# Mutating a nanobody against a WbqC-like protein

The target is a WbqC-like protein from the PVC group of bacteria, possibly a single domain of it.

Target sequence: MTCVAGHQPNLYPYGGFFAKAASVDVFVIVDNTQYVKKEYHNRNRIRMSDGSVQWLSIPVKNSGRYKQAINAVEIDNSKNWRHVHERTLFLNYKKAEHFDFFYPRIEEMLRREWVMLADFNISFIRMCFDMLEIRTPLKVASSEGISGASTLLILDICRKTGSESYLHGKHSADYVDFDLLGSAGVRNRIQDYSACPYGQPAGGFAPNLSIIDIFFNCGPMSRELVMKGNSIRELSGPAL

The site is mostly helical, running from Asp100 to Glu108 and taking in Asp130 and Met131, with loop residues such as His98, Arg112 and Pro220 nearby. The binder is a 112-residue nanobody, numbered sequentially rather than by an antibody scheme.

Starting sequence: EVQLVESGGGLVQAGGSLRLSCVASGIIVSKVIMAWYRQPPGNERDWVATIGQGMSLYADSVKGRFTVSRDNAKNTLYLQMNSLEPEDTATYYCWDSKNRIWGQGTLVTVSS

Predicted complex (target, then binder):
């Protein structure tokens, strides 16, 4: 039984994103839904050396582009965002145990020419799949002809990938019609990701930061730590 | 005193292979994160590959063609370069993360 999950292409995604990807047979990047300014499309959180949690953001061209799709978002390269990201990561993570192993790869990616936000995000996600040894085939919704919204998007993902099971996020019950999916033959599974604590140089623990925080602080244990926080349950009863 | 000495560079035709060596003294190669960088003529130094902590990472431009390795008995870092392209022409440097020290470099020229 083939299981699939979809996810919008977040910037520097958190561990739960990758735990989900590692837990399915096919992973679909949903690049053709609406860009939302206050979501994780162009930003994510890191831990500063002073212990605070701050946003690291890619500036985008959004003025006058009402409801643009994620894959249509252009990076605003008039802003020196690559240098800002390089300096921020270096200054706040240079003393992390595994910084020197991972930072050159991230720096190399930042130094490339990037025009589209989704291209950067997908490339970073593919790099993370490699680093976390996630062998799940990664597909891009627009390239697969996958379309629709909400529950119908999920159904189309299942059809276009030949999948009989779908892995949802833990808040999917707020907006997914599980009965519709079940009547179409889709077995529903729910991911419940809970970040396992790990050492952060500033002390204490801030959960659900970018995967970058896990790479720099946990190194070769990053996959094990990410997967340890992951749990999956089958939906049961008539609403399958 | 930490020293890194690269060797093995030279002129090679496209499609050819070379093996670069970086002999280290003053550090134990197996106990530090080591990397290869390259500087194409007239350009900035680019990251190529990193090895350490049971893992290896590669720049996309070299993945599948280059292999980083080390020989702990000889305290030496290697870069095996296969299927070379003219775009691989550069001075190649090894790098020691612990002391943040570079070697002198070894020139690789790939002719078309």
């Amino acid at each position: 039984m083939t299981c699939v999950a979809g996810h919008q292409p977040n910037l520097y995604p958190y561990g739960g994103f990758f735990a989900k990807a590692a837990s399915v047979d096919v992973f679909v990047i949903v690049d053709n839904t609406q860009y939302v300014k206050k979501e994780y499309h162009n930003r994510n959180r890191i831990r500063m050396s002073d212990g605070s949690v701050q946003w690291l953001s890619i500036p985008v061209k959004n003025s006058g582009r009402y409801k643009q799709a994620i894959n249509a978002v252009e990076i605003d390269n008039s802003k020196n965002w690559r240098h800002v990201h390089e300096r921020t990561l270096f200054l706040n993570y240079k003393k992390a145990e595994h910084f020197d192993f991972f930072y050159p790869r991230i720096e190399e990616m930042l130094r490339r020419e990037w025009v589209m936000l989704a291209d950067f995000n997908i490339s970073f996600i593919r790099m993370c799949f490699d680093m976390l040894e996630i062998r799940t085939p990664l597909k891009v919704a627009s390239s697969e002809g996958i379309s629709g919204a909400s529950t119908l998007l999920i159904l189309d993902i299942c059809r276009k990938t030949g999948s009989e099971s779908y892995l949802h996020g833990k808040h999917s019950a707020d907006y997914v019609d599980f009965d519709l999916l079940g009547s179409a033959g889709v077995r529903n599974r729910i991911q419940d990701y809970s970040a396992c604590p790990y050492g952060q140089p500033a002390g204490g623990f801030a959960p659900n930061l970018s995967i970058i925080d896990i790479f720099f602080n946990c190194g070769p244990m990053s996959r094990e730590l990410v997967m340890k926080g992951n749990s999956i349950r089958e939906l049961s009863g008539p609403a399958l | 005193e930490v020293q890194l000495v690269e060797s093995g560079g030279g002129l090679v035709q496209a499609g050819g292979s070379l093996r670069l060596s970086c002999v280290a003294s003053g550090i134990i190669v197996s106990k530090v994160i080591m990397a290869w960088y390259r500087q194409p003529p007239g350009n900035e130094r680019d990251w190529v590959a990193t090895i350490g902590q049971g893992m290896s990472l590669y720049a996309d431009s070299v993945k599948g063609r280059f292999t980083v390795s080390r020989d702990n008995a000889k305290n030496t870092l290697y870069l095996q370069m296969n299927s070379l392209e003219p775009e691989d022409t550069a001075t190649y440097y090894c790098w020691d993360s612990k002391n943040r020290i570079w070697g002198q470099g070894t020139l690789v020229t790939v002719s078309s």

Every structure and effect described here is computed, not measured. Each mutant is compared with the parent sequence, the best design up to that point.

## Leu57→Glu and Ser97→Met

Is this mutant predicted to bind more tightly than the parent sequence? No, far more weakly, and it finds no reliable pose. In the parent, Leu57 of CDR2 lies against the target's Phe101 and Met131, while Ser97 of CDR3 rests on the target's Asp100. A charge may suit the greasy patch poorly, or methionine may crowd the aspartate; we cannot separate the two.

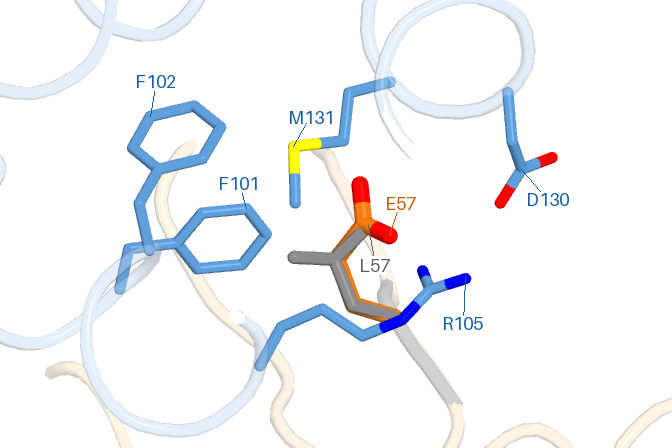
Leu57→Glu laid onto the parent's pose near target Phe101 and Met131, with the old side chain gray, the new one orange and target residues blue. The close-ups each come from a single predicted structure, whose polar contacts are dashed; a bond that most other predictions lack is treated as absent in the text.

## Gly52→Trp and Leu57→Arg

Can you tell me whether these CDR2 mutations improve affinity? Predicted affinity drops sharply, with no dependable pose. Gly52 only grazes the target's Phe101, so tryptophan adds much bulk there, while arginine puts a charge where leucine covered hydrophobic side chains. Either could be responsible.

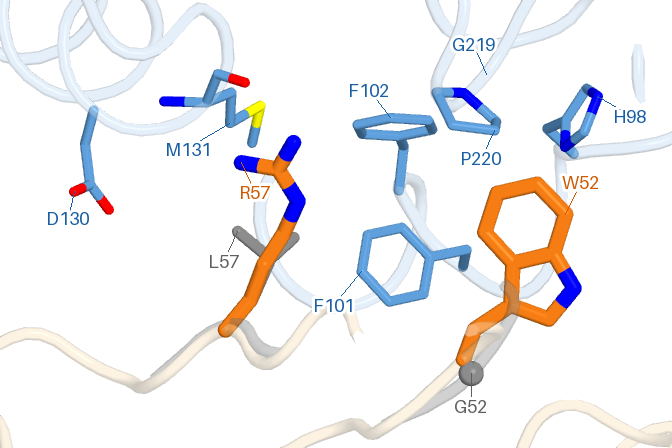
Gly52→Trp and Leu57→Arg laid onto the parent's pose near target Phe101, Met131 and Pro220.

## Thr50→Ser and Gly52→Tyr

Suppose I claim this mutant is the better binder: do you agree? The prediction agrees, and it becomes the parent sequence. In CDR2, Ser50 keeps threonine's contact with the target's Phe101, and Tyr52 packs against both Phe101 and Pro220. The binder's Asp60 gains a backbone hydrogen bond to target Glu108, while its Trp47 loses Glu108 and its Gln53 loses target His98. An aromatic ring plausibly fills space that glycine left empty, though the credit belongs to the pair.

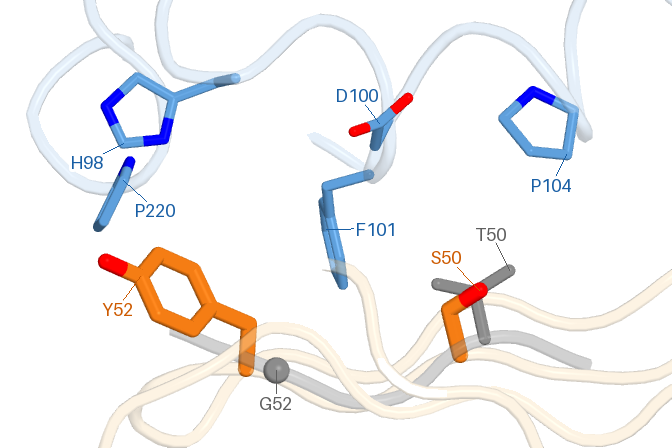
Thr50→Ser and Gly52→Tyr with target His98, Phe101 and Pro220.

## Asn99→Thr

Does this CDR3 mutant bind more tightly? No, predicted binding is essentially unchanged, and the parent stays. Neither side chain makes steady contact with the target, which probably explains the indifference.

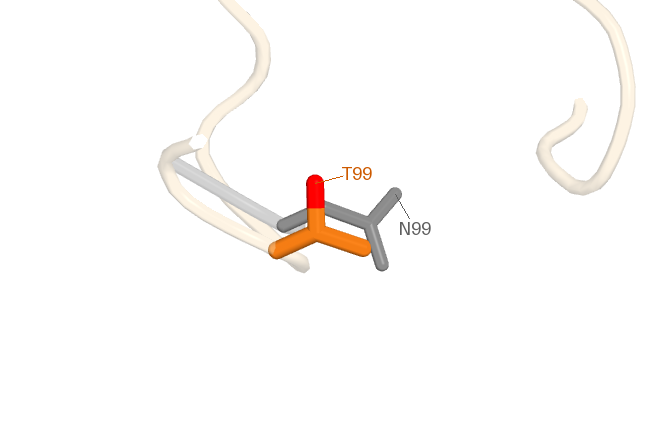
Asn99→Thr, with no target residue close enough to draw.

## Ile33→Met

Would you say this CDR1 mutation improves affinity? Predicted affinity falls steeply. Both residues pack against the target's Asp100 and Phe101, so the contacts do not explain the loss. Perhaps compact, branched isoleucine holds a shape that flexible methionine cannot.

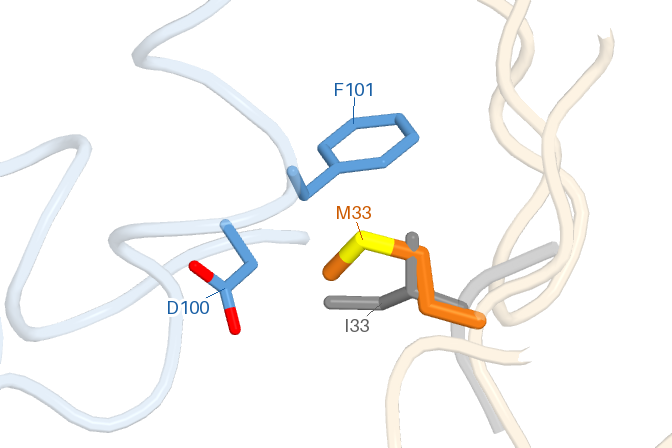
Ile33→Met with target Asp100 and Phe101.

## Ile51→Leu

Agree or disagree that this mutant is a better binder? Disagree: it is predicted to be about equal, so we keep the parent. Both isomers merely brush the target's Phe101 from CDR2, leaving little at the interface to change.

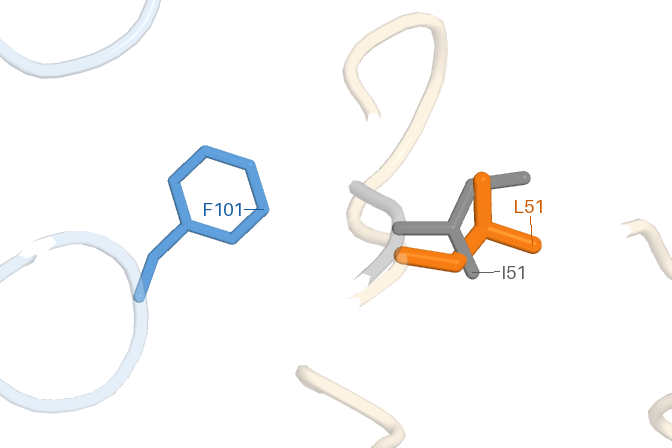
Ile51→Leu beside target Phe101.

## Arg100→Ser

Is binding tighter with this CDR3 mutation? No, it is predicted to be much weaker, with no trustworthy pose. The binder's Arg100 forms a salt bridge with the target's Asp100. Serine has neither the charge nor the reach to replace it, which suggests that this pair anchors the loop.

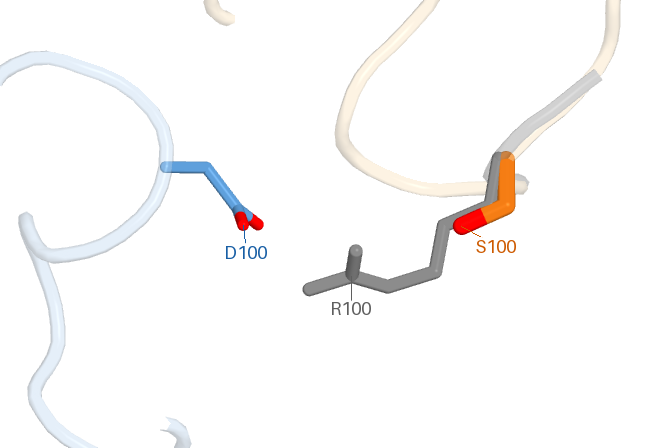
Arg100→Ser laid onto the parent's pose beside target Asp100.

## Ser56→Arg

Who can tell me whether affinity improves here? It does in the prediction, and this mutant is our new parent sequence. Serine and arginine alike make only glancing contact with the target's Phe101 from CDR2. No new salt bridge appears, so the contacts leave the gain unexplained.

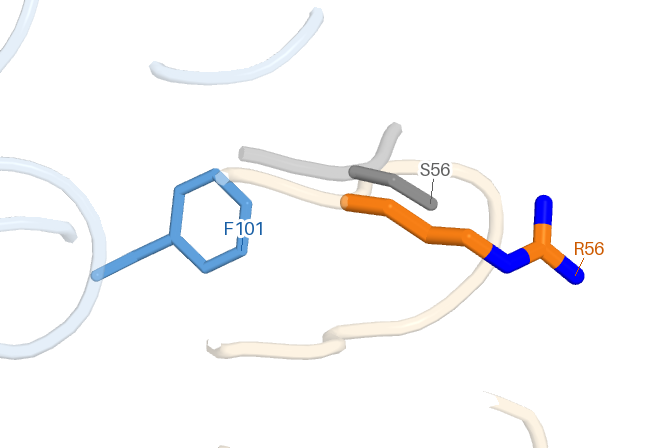
Ser56→Arg beside target Phe101.

## Lys98→Arg

Say I call this mutant a better binder: are you with me? The prediction puts it about level, and the parent stands. This CDR3 position keeps its positive charge and has no lasting contact with the target either way.

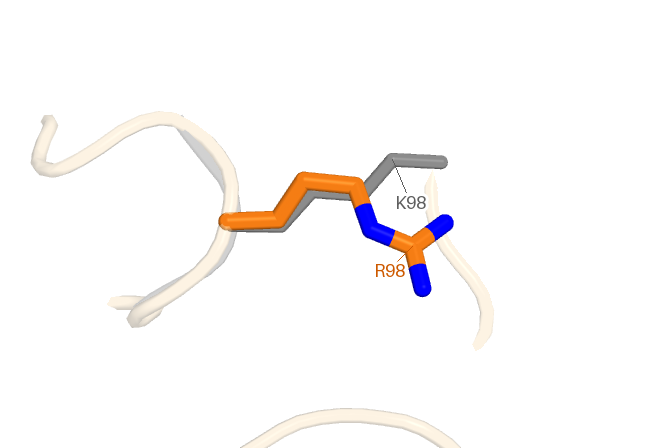
Lys98→Arg, with no target residue near enough to show.

## Ser50→Pro and Leu57→Phe

Does this mutant hold the target more tightly? No, modelled binding is far weaker and the pose is uncertain. In the parent, Ser50 touches the target's Phe101, and Leu57 fits against Phe101, Phe102 and Met131. Proline could distort the binder's strand, and phenylalanine, although hydrophobic, could be too large for leucine's place.

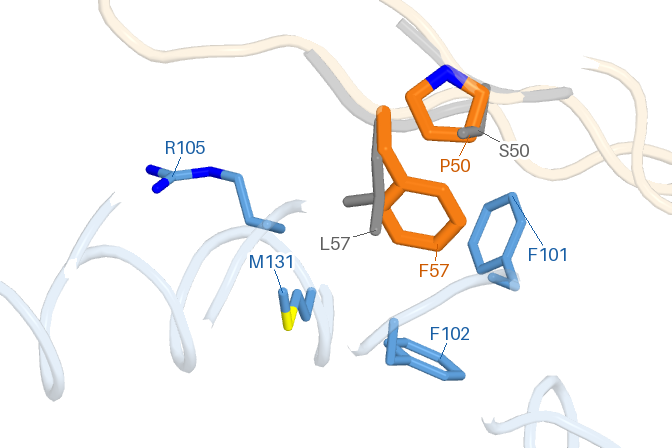
Ser50→Pro and Leu57→Phe laid onto the parent's pose near target Phe101, Phe102 and Met131.

## Ala59→Ser

Can you say whether this CDR2 mutation raises affinity? Yes, predicted affinity improves, and we carry it forward. Alanine hardly reaches the target's Glu108, whereas serine's hydroxyl donates a hydrogen bond to it. That bond apparently outweighs a lost one between the backbone of the binder's Tyr58 and target Arg105.

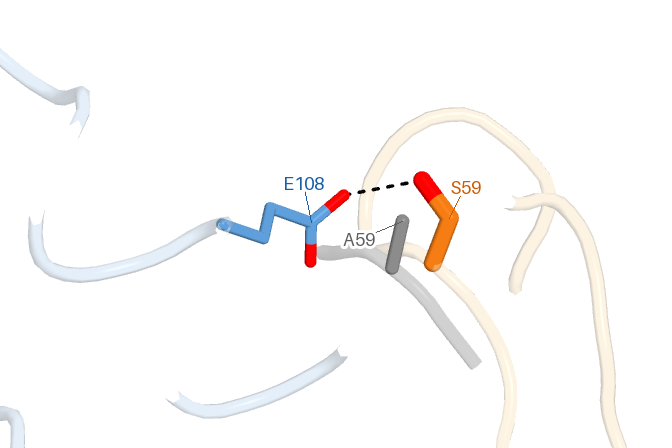
Ala59→Ser with target Glu108.

## Ile33→Gln

Would you accept the claim that this mutant binds better? The prediction says it binds worse. Glutamine hydrogen-bonds to the target's His98 and to the backbone of its Glu97 and Phe101, and the binder's Tyr52 picks up contact with target Pro220. Packing on Phe101 remains, but that on target Asp100 goes. The new bonds seemingly fail to repay the loss of isoleucine's fit and the cost of taking an amide out of water.

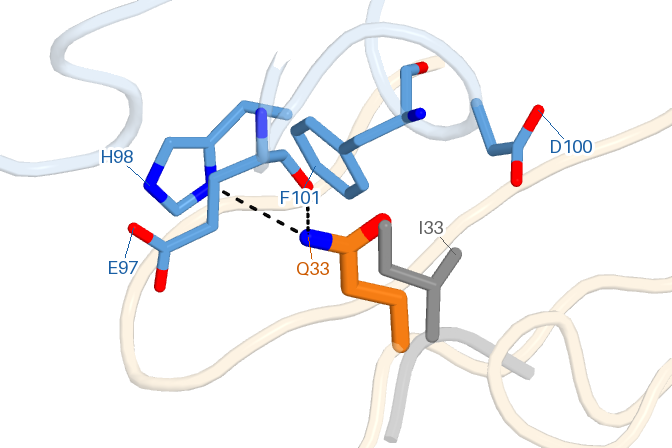
Ile33→Gln with target Glu97, His98, Asp100 and Phe101.

## Met55→Arg

Does this CDR2 mutant bind more tightly than its parent? No, predicted binding is weaker. Methionine lies across the target's Phe101, Phe102, Gly219 and Pro220. Arginine keeps Phe101 and Pro220 and forms a salt bridge with target Glu133, while the binder's Gln53 also reaches Pro220. But Phe102 and Gly219 are lost, and that nonpolar packing is probably worth more than the charge pair.

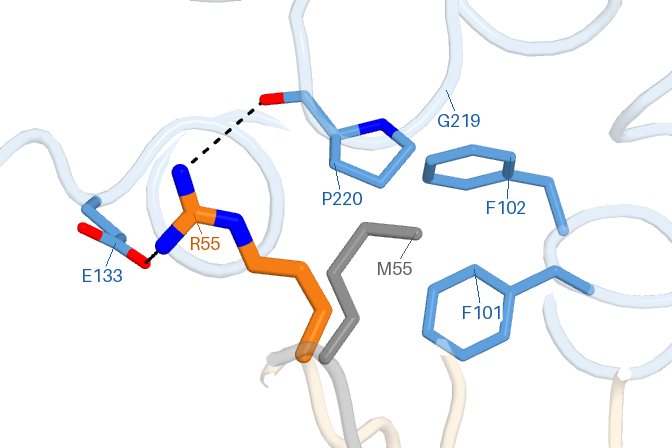
Met55→Arg with target Phe101, Phe102, Glu133, Gly219 and Pro220.

## Ser97→Asp

Will someone tell me whether this mutation improves affinity? Predicted affinity plunges, and no convincing pose emerges. The binder's Ser97 sits against the target's Asp100, so an aspartate here would likely bring two negative charges together, beside the salt bridge from the binder's Arg100.

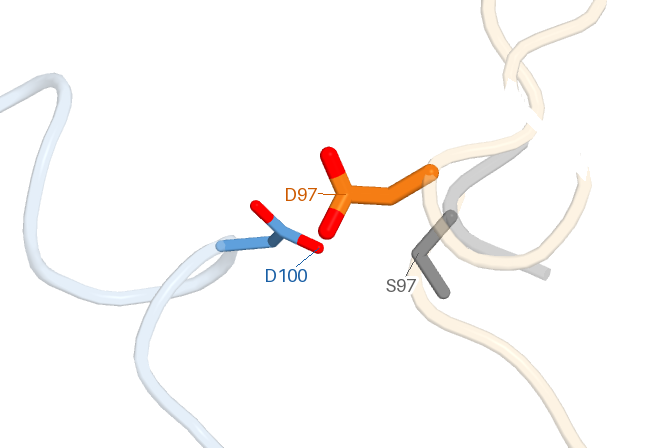
Ser97→Asp laid onto the parent's pose beside target Asp100.

## Arg56→Glu and Leu57→Gly

I propose that this mutant is the better binder: agree or disagree? Disagree, for it is predicted to be far worse and has no settled pose. Glycine removes a side chain that packs on the target's Phe101, Phe102, Arg105 and Met131, while glutamate reverses the charge at position 56. Lost packing is a plausible cause, but neither mutation is tested alone.

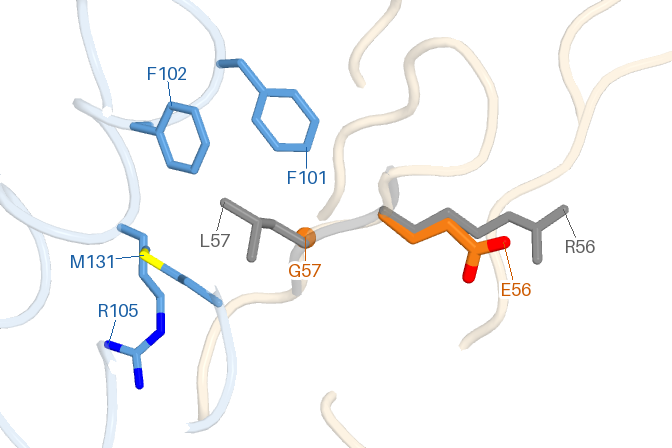
Arg56→Glu and Leu57→Gly laid onto the parent's pose near target Phe101, Phe102, Arg105 and Met131.

## Ile33→Val

Is this mutant a tighter binder? No, predicted binding is much the same, and the parent is retained. Valine preserves the packing on target Asp100 and Phe101, and the binder's Tyr52 adds a hydrogen bond to target Glu97. Set beside methionine and glutamine, this suggests that position 33 prefers a short hydrophobic side chain branched near the backbone.

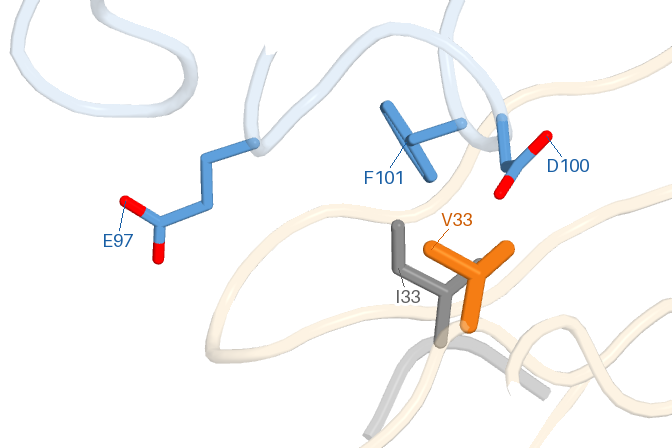
Ile33→Val with target Glu97, Asp100 and Phe101.

## Ser50→Met and Ile51→Pro

Do you expect these mutations to improve affinity? Predicted affinity drops heavily, with no reliable pose. Ser50 packs on the target's Phe101, where methionine may not fit. Ile51 scarcely touches that ring, but proline removes a backbone hydrogen-bond donor and could disturb the start of CDR2.

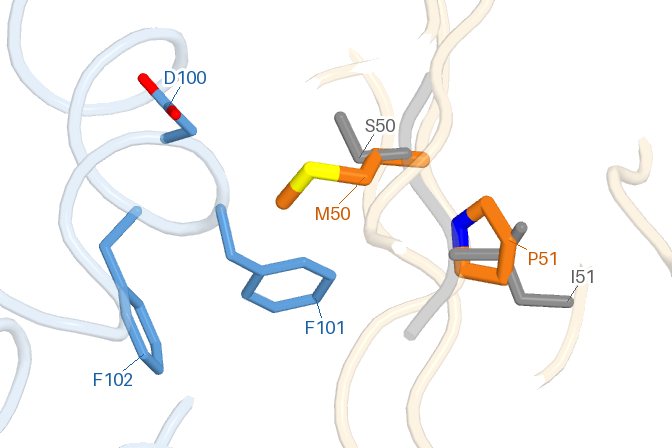
Ser50→Met and Ile51→Pro laid onto the parent's pose near target Asp100, Phe101 and Phe102.

## What the target wants from a binder

The best design carries Thr50→Ser, Gly52→Tyr, Ser56→Arg and Ala59→Ser. It is predicted to bind far better than the starting sequence, with a confidently modelled interface.

Final sequence: EVQLVESGGGLVQAGGSLRLSCVASGIIVSKVIMAWYRQPPGNERDWVASIYQGMRLYSDSVKGRFTVSRDNAKNTLYLQMNSLEPEDTATYYCWDSKNRIWGQGTLVTVSS

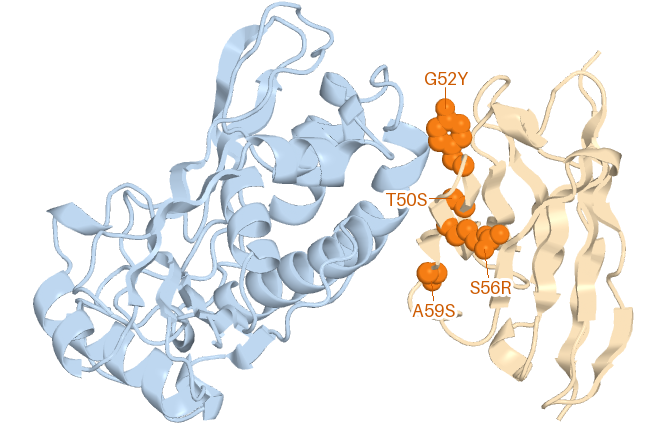
The final complex, with the target pale blue, the binder pale orange and side chains that differ from the start as orange spheres.

The predictions favor close packing around the target's Phe101. On the binder, that means isoleucine or valine at 33, methionine at 55, and Ser50 together with Tyr52, which in the final model lies against target His98 and Phe101. Leu57 is best kept: every mutant replacing it fares far worse, although each carries a second mutation.

Around this core, they favor complementary polar groups. The target's Asp100 is met by the binder's Arg100, Trp95 and small, neutral Ser97, and the target's Glu108 by the hydroxyl of Ser59. The framework contributes too, though untested by mutation: Trp47 packs on target Pro104 and Arg105, Asp60 pairs with target Arg105 and Arg112, and Lys63 with target Asp130. Arginine is favored at binder position 56 for no evident reason, while 51, 98 and 99 tolerate conservative changes.

The predictions argue against removing the binder's Arg100, placing an acid at its position 97, lengthening its side chain at 33, or trading its packing around Phe101 for extra polar bonds. Proline at binder position 50 or 51 is also suspect, though seen only in double mutants.